# Reshaping a nanobody against a DUF600 protein

The target was a DUF600 domain-containing protein from Eubacteriales: MYNITQEMKNKIQEMDEKIFKQWDYLKKAIPRIIHWSKKNNCKIYNIECVAQFGMSVDIYIFYKTDKELNIYKESNIIDLTKEAVMNILTEIGYVEEFNDKVRFSFDSDENVQRKYLGNYGLRLHDD

The starting binder was a 113-residue nanobody: DVQLVESGGGLVQPGGSLRLSCAASESIASLPRLAWYRQGPGEQRELVAVISIDGLMNYADSVKGRFTISRDNAKNMVYLLMSNLRPEDTAVYYCNRDPDAPWGQGTQVTVSS

Here is the predicted structure of the unmutated complex.
Amino acid sequence: MYNITQEMKNKIQEMDEKIFKQWDYLKKAIPRIIHWSKKNNCKIYNIECVAQFGMSVDIYIFYKTDKELNIYKESNIIDLTKEAVMNILTEIGYVEEFNDKVRFSFDSDENVQRKYLGNYGLRLHDD
Amino acid sequence: DVQLVESGGGLVQPGGSLRLSCAASESIASLPRLAWYRQGPGEQRELVAVISIDGLMNYADSVKGRFTISRDNAKNMVYLLMSNLRPEDTAVYYCNRDPDAPWGQGTQVTVSS
């Protein structure tokens, strides 16, 4: 039995509490972000979140097609989407609890299917 | 209790890649979190990456952007994909559901020029 010390177990438990709380906020935010995107005619196909122990988070937004992605990148839709996400995170209390250290990445499901054979994990890793 | 067996370690040069695997003896589908830990020479075991039952991920600052955790509930597998490896990543890597659960033997990763 090569168990870790009780002190280290306590530190891991403290970190887990913060991580679970961050995850709870993100799970609440995602449906609201998707709803906003549908209401504003820039429907998001999929959202993935990749966080750090320091409580920053990368939010990956995937549109269905390359065409949609390119159209939105050439318009103000990307900036409006970032603003909507930050407004939602602020409204639910995430920013006050943690921080506003959020980074965005935009891609398409078509690219994930084409380059990564549908494996979103590999797409997130390659970023 | 669920037995977890790590594999996939080895010797690589700096900048290299490895994929670690963790095979579970029983279903992992209901476990609220699974994690990878590592223990370097003369160091205490530390948390590296955590994944939720819903697939949300969280990483140590030192490995973000280089390591990716994933879980495959259908195959009862947990993975750690490691890229751009550095000498300081040299460690025995362990997967576990929580620090109070029984530990496997781990898998050695050595990054050396």

In the starting model, the nanobody's CDR2 lay against a target helix bearing Ile19, Trp23 and Lys27, and made backbone hydrogen bonds with target Ala51 and Phe53, where a strand runs into a loop. CDR1 reached target Asp16 and Phe20, CDR3 met Lys9 and Ile12, and framework residues lined the margins. Numbering is sequential along each chain, with no antibody scheme applied.

All structures and binding outcomes here came from computation, and none was measured. Each trial was compared with the parent sequence, meaning the best design up to that point.

## Trial 1: V50R

V50R, in CDR2, was predicted to impair binding severely. The binder's Val50 had packed against target Trp23 and Phe53, and with arginine the model found no reliable docking arrangement. A long, charged side chain was probably hard to accommodate between those aromatic rings.

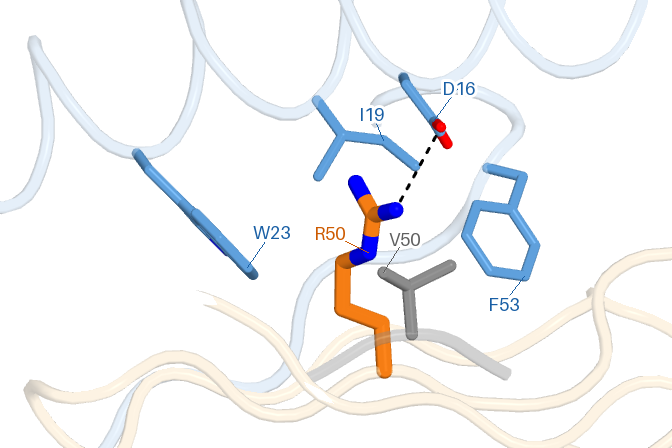
V50R near target Trp23 and Phe53, with the old side chain in gray, the new one in orange and target residues in blue. In every panel, a dashed line is a polar contact in that particular model; only those that persist from model to model count as bonds in the text.

## Trial 2: N58G + Y59L + P99R

With N58G + Y59L in CDR2 and P99R in CDR3, predicted binding was essentially unchanged. Gly58 gave up the asparagine's hydrogen bonds to target Gln22 and the backbone of Gln52 and Phe53. Leu59 preserved the tyrosine's contacts, while Arg99 added target Gln13 to the proline's Lys9 and Ile12. Either the lost bonds were worth little or other changes offset them. The parent sequence stayed.

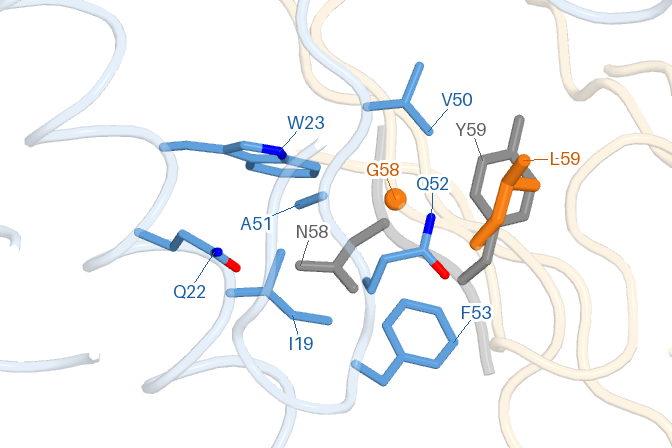
N58G and Y59L beside target Ile19, Gln22, Trp23 and Val50 through Phe53.

## Trial 3: N58Y

N58Y made the nanobody far less likely to bind, by the model. Tyrosine touched the same target residues that the asparagine had packed against, Ile19, Ala51, Gln52 and Phe53, but made none of its hydrogen bonds. Since glycine had been tolerated in trial 2, crowding by the ring seemed a likelier cause than the missing bonds.

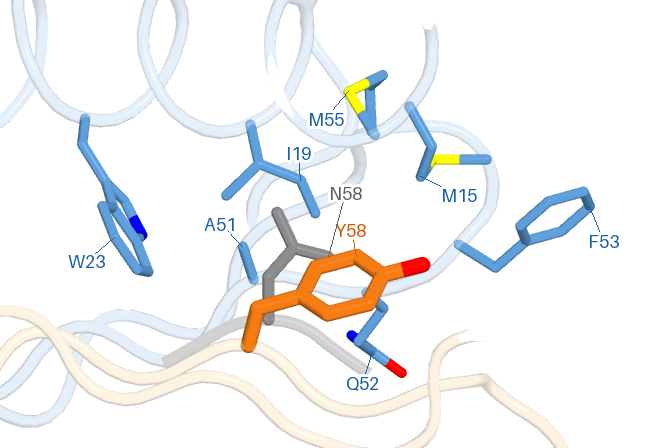
N58Y among target Ile19, Trp23, Ala51, Gln52 and Phe53.

## Trial 4: L56F

L56F, in CDR2, was predicted to improve binding. Leucine had rested on target Trp23 and Lys27, and phenylalanine kept both while reaching Leu26, Ile30 and Cys49. The broader ring apparently covered a hydrophobic patch that leucine had left partly open. This variant became the parent sequence.

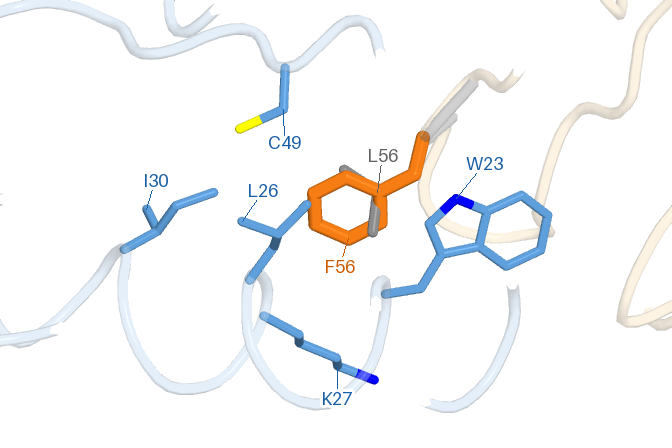
L56F with target Trp23, Leu26, Lys27, Ile30 and Cys49.

## Trial 5: R33T

R33T, in CDR1, underperformed badly in silico. Arginine had formed a salt bridge with target Asp16 and packed against Phe20, whereas the short, neutral threonine only grazed Phe20 and Trp23. Binder Asn58 also lost its bonds to the target backbone. The site probably needed the arginine's reach, its charge or both.

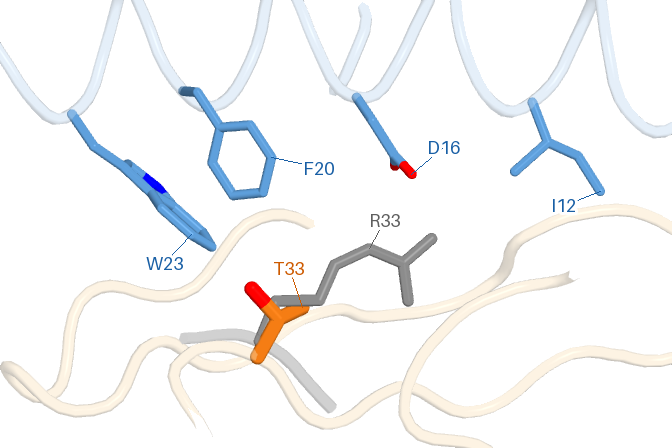
R33T near target Asp16, Phe20 and Trp23.

## Trial 6: F56V

F56V was predicted to destabilize the complex greatly. No dependable bound structure emerged once the CDR2 ring had been removed. Valine is hydrophobic too, but it was presumably too short to span the target surface from Trp23 to Ile30 and Cys49.

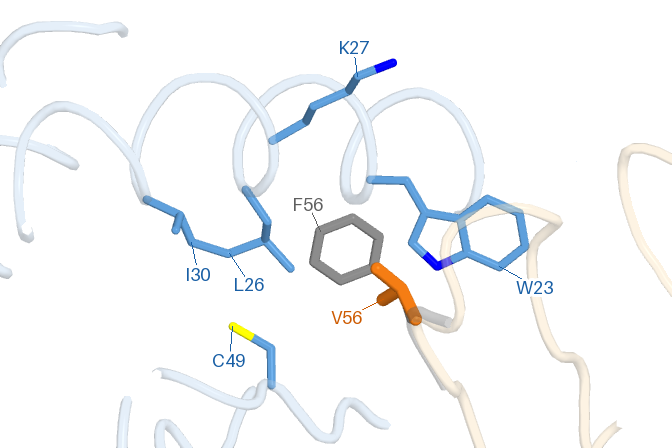
F56V with target Trp23, Leu26, Lys27, Ile30 and Cys49.

## Trial 7: P32W + R33A + F56W

Combining P32W + R33A in CDR1 with F56W in CDR2 sharply reduced predicted binding, and the model could not place the nanobody with confidence. Pro32 had only brushed target Phe20, while Phe56 had covered the hydrophobic patch. Alanine could not maintain Arg33's salt bridge to target Asp16, making it a suspect after trial 5, but the replacements could not be judged separately.

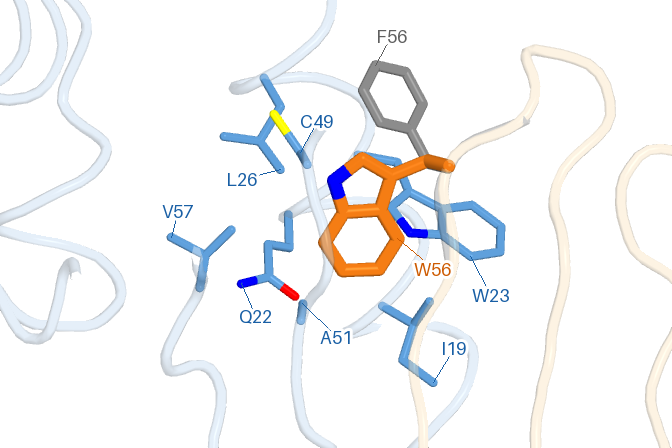
F56W near target Trp23, Leu26 and Cys49, with the variant laid onto the earlier design's pose.

## Trial 8: D100S

D100S, in CDR3, left predicted binding about the same. Aspartate had formed a salt bridge with target Lys9, and serine made no lasting contact with the target. That charge pair apparently contributed little, as is common when water can compete for both partners. The parent sequence was retained.

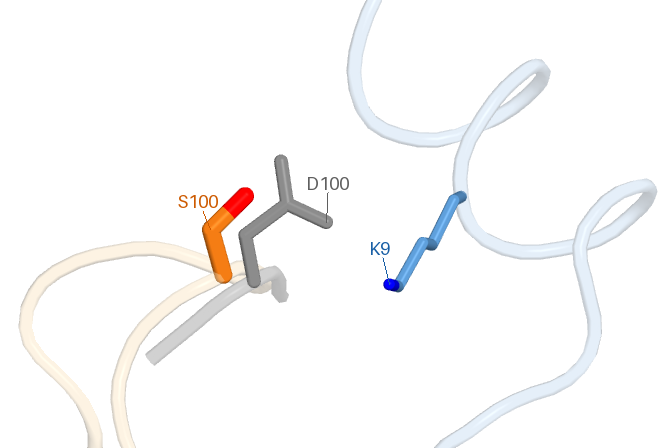
D100S opposite target Lys9.

## Trial 9: I51D

After I51D, in CDR2, the nanobody was much less likely to bind, by the model, and had no well-defined placement. Ile51 had scarcely touched target Trp23, so direct contacts did not explain the result. This residue usually points into a nanobody's core, where a charge could have unsettled the loop.

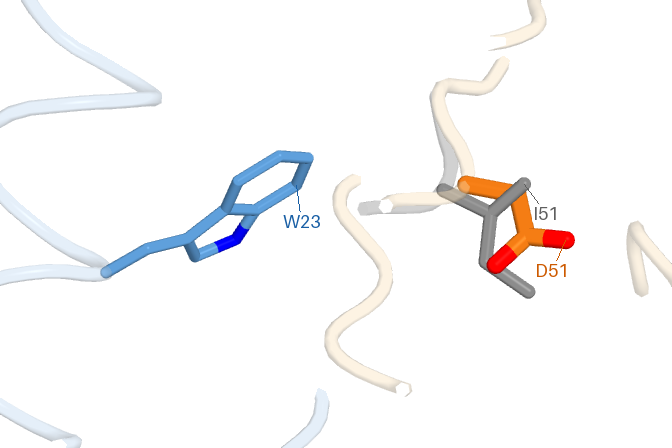
I51D near target Trp23.

## Trial 10: F56N

F56N was predicted to impair binding heavily. Asparagine held on to target Trp23 but lost Leu26, Lys27, Ile30 and Cys49, and the binder's nearby Val50 and Ser52 slipped off Trp23. A small polar amide seemed a poor cover for this largely nonpolar surface.

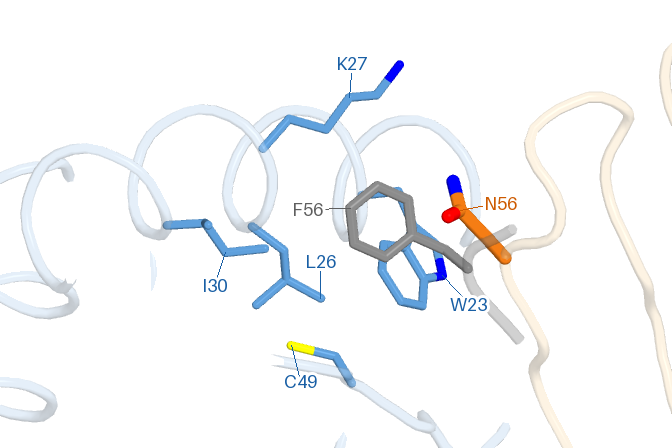
F56N with target Trp23, Leu26, Lys27, Ile30 and Cys49.

## Trial 11: D54Y

D54Y, in CDR2, underperformed the parent sequence in silico. Tyrosine packed against target Lys27 and hydrogen-bonded to it, but could not reproduce the aspartate's salt bridge. The lysine appeared to favor a negative partner over a bulky neutral one.

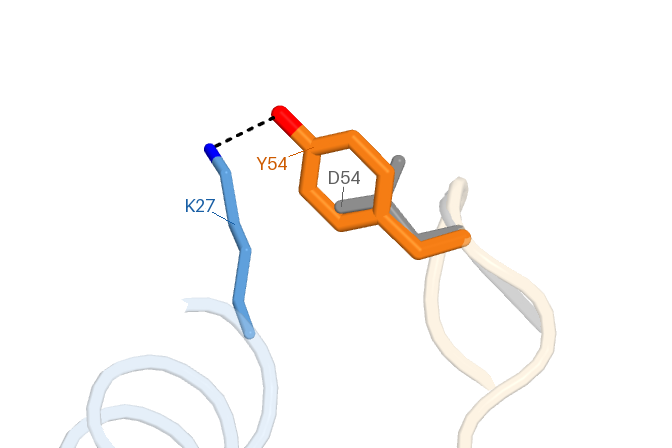
D54Y beside target Lys27.

## Trial 12: I51Y + M57F + Y59I

The CDR2 replacements I51Y + M57F + Y59I were predicted to destabilize the complex substantially. Tyr51 had no steady target partner. Phe57 packed on target Val50 but lost the methionine's backbone hydrogen bond to Ala51, while Ile59 kept its backbone bonds and lost contact with target Val50. The loop may have been distorted, though no single replacement could be blamed.

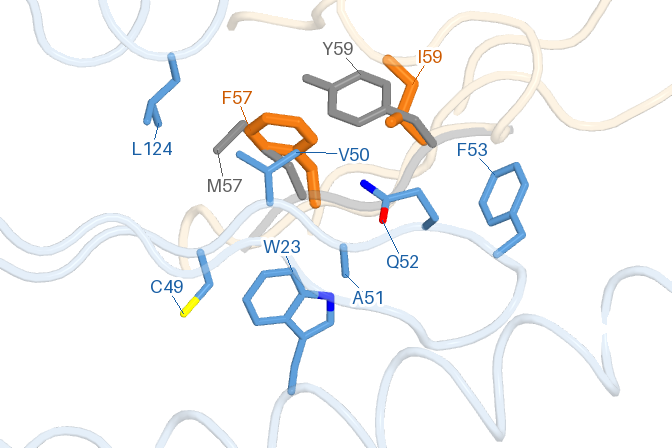
M57F and Y59I along target Cys49 through Phe53.

## Trial 13: N58S

N58S, in CDR2, outperformed the parent sequence in silico. Serine gave up the asparagine's hydrogen bonds and its contact with target Gln52, kept Ile19, Ala51 and Phe53, and added Trp23. Together with the glycine and tyrosine trials, this suggested a tight space where fit mattered more than hydrogen bonding. Ser58 joined Phe56 in the new parent sequence.

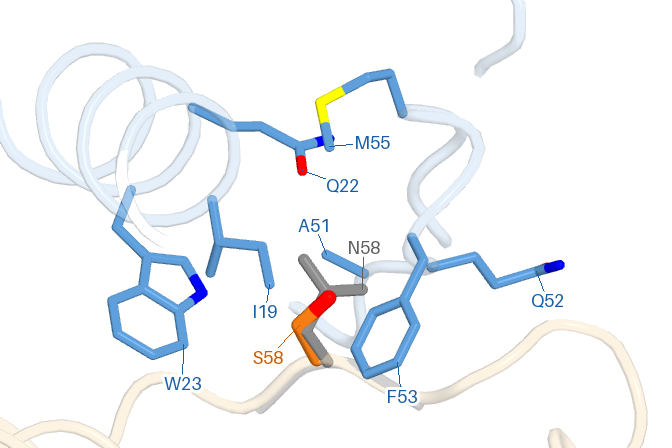
N58S among target Ile19, Gln22, Trp23, Ala51 and Phe53.

## Trial 14: F56W + Y59H + P99V

With F56W + Y59H in CDR2 and P99V in CDR3, predicted binding was improved. Trp56 covered target Trp23, Leu26, Lys27 and Ile30 and regained Cys49, which Phe56 no longer reached in the parent sequence. His59 kept the backbone bonds to target Ala51 and Phe53 but lost Val50, and Val99 matched the proline's contacts with Lys9 and Ile12.

The larger ring was a plausible contributor, although the gain belonged to the combination. Tryptophan was evidently acceptable at position 56, which turned suspicion for trial 7 toward the CDR1 replacements. All three changes were carried forward.

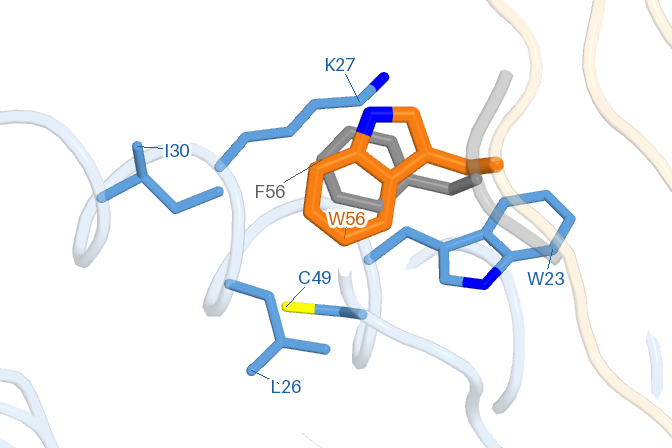
F56W with target Trp23, Leu26, Lys27, Ile30 and Cys49.

## Trial 15: D100E

D100E made no appreciable difference to predicted binding and was not adopted. The longer glutamate preserved the CDR3 salt bridge to target Lys9 and also packed against that lysine. Extra contact here seemed to count for as little as its removal had.

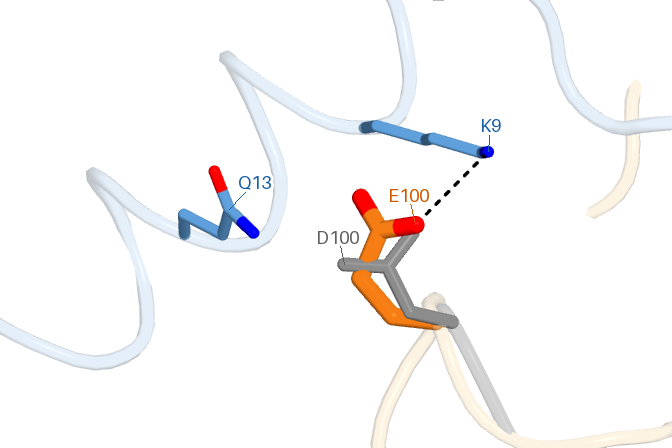
D100E near target Lys9 and Gln13.

## Trial 16: V50I + W56E + S58Y

V50I + W56E + S58Y, all in CDR2, fell far behind the parent sequence in silico and yielded no trustworthy complex. All three original residues had packed on target Trp23. Glutamate put a charge in place of the ring covering the hydrophobic patch, and tyrosine repeated the bulk of trial 3. Either might have been enough, so the effect of Ile50 remained unknown.

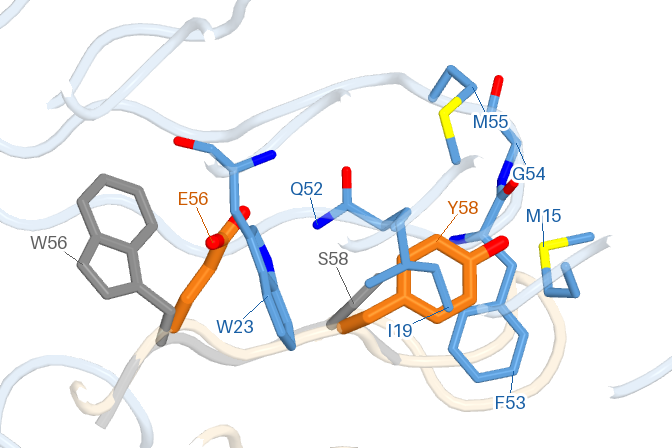
W56E and S58Y near target Ile19, Trp23 and Phe53, with the variant laid onto the earlier design's pose.

## Trial 17: D54E

Predicted binding held about level with D54E, so the parent sequence stood. Glutamate maintained the CDR2 salt bridge to target Lys27. Set against the tyrosine result, this suggested that negative charge mattered more than exact length.

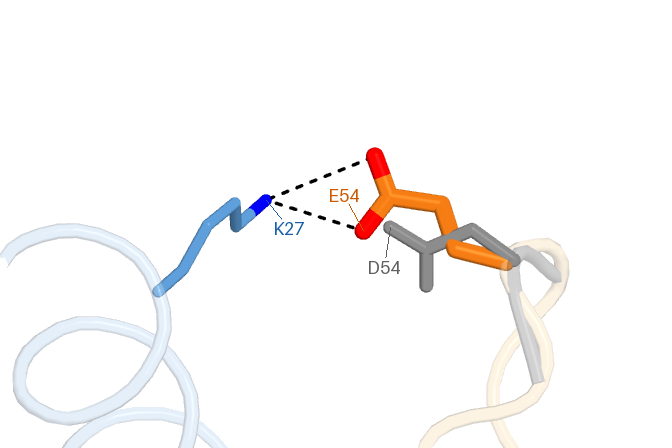
D54E beside target Lys27.

## Trial 18: D100N

D100N left the nanobody about as likely to bind, by the model, and was not kept. Asparagine exchanged the salt bridge with target Lys9 for a hydrogen bond. As with serine, removing this CDR3 charge had no evident cost.

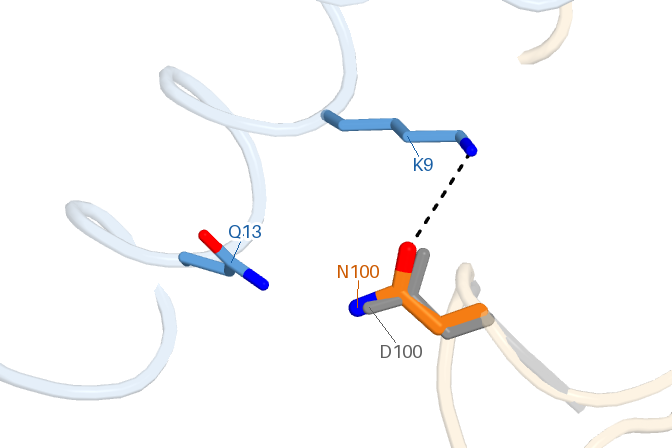
D100N near target Lys9 and Gln13.

## Trial 19: V50F

V50F, in CDR2, reduced predicted binding. Phenylalanine retained the valine's contacts with target Trp23 and Phe53 and added Asp16, Ile19 and Phe20. Touching more residues did not mean a better fit, and the ring probably crowded a space that suited valine.

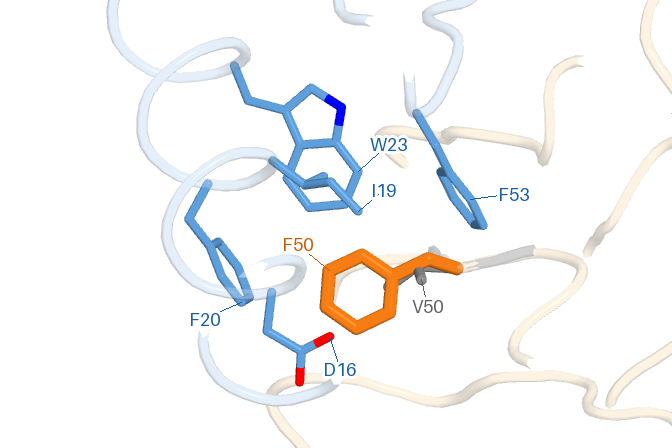
V50F among target Asp16, Ile19, Phe20, Trp23 and Phe53.

## What this target wants from a binder

The best design came from trial 14 and differed from the start by L56W + N58S + Y59H + P99V. Its predicted binding was far better than the starting nanobody's, and its interface was modelled with confidence.

Its sequence was: DVQLVESGGGLVQPGGSLRLSCAASESIASLPRLAWYRQGPGEQRELVAVISIDGWMSHADSVKGRFTISRDNAKNMVYLLMSNLRPEDTAVYYCNRDVDAPWGQGTQVTVSS

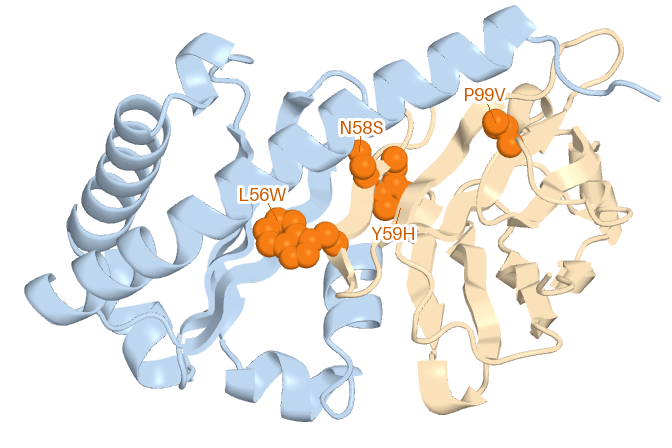
The whole final complex, with the target in pale blue, the binder in pale orange and side chains that differ from the start as orange spheres.

The predictions favored an interface built on CDR2 around target Trp23. Binder position 56 did best with a large aromatic ring extending toward target Leu26, Ile30 and Cys49, and poorly with small or polar side chains. Positions 50 and 58 favored compact residues, valine and serine respectively, and an aromatic ring at either reduced predicted binding, as did arginine at 50.

Binder positions 57 and 59 held the target's Ala51 and Phe53 through backbone hydrogen bonds, and those from 59 survived several different side chains. Ile51 was best left alone, probably because it supported the loop.

Among the charged residues, the predictions favored keeping Arg33 opposite target Asp16 and an acidic residue at 54 opposite target Lys27. Position 100 was indifferent to every replacement tried, and position 99 accepted changes within combinations. Overall, the model favored covering the hydrophobic patch from position 56 and preserving the salt bridges from 33 and 54, while avoiding bulk at 50 and 58.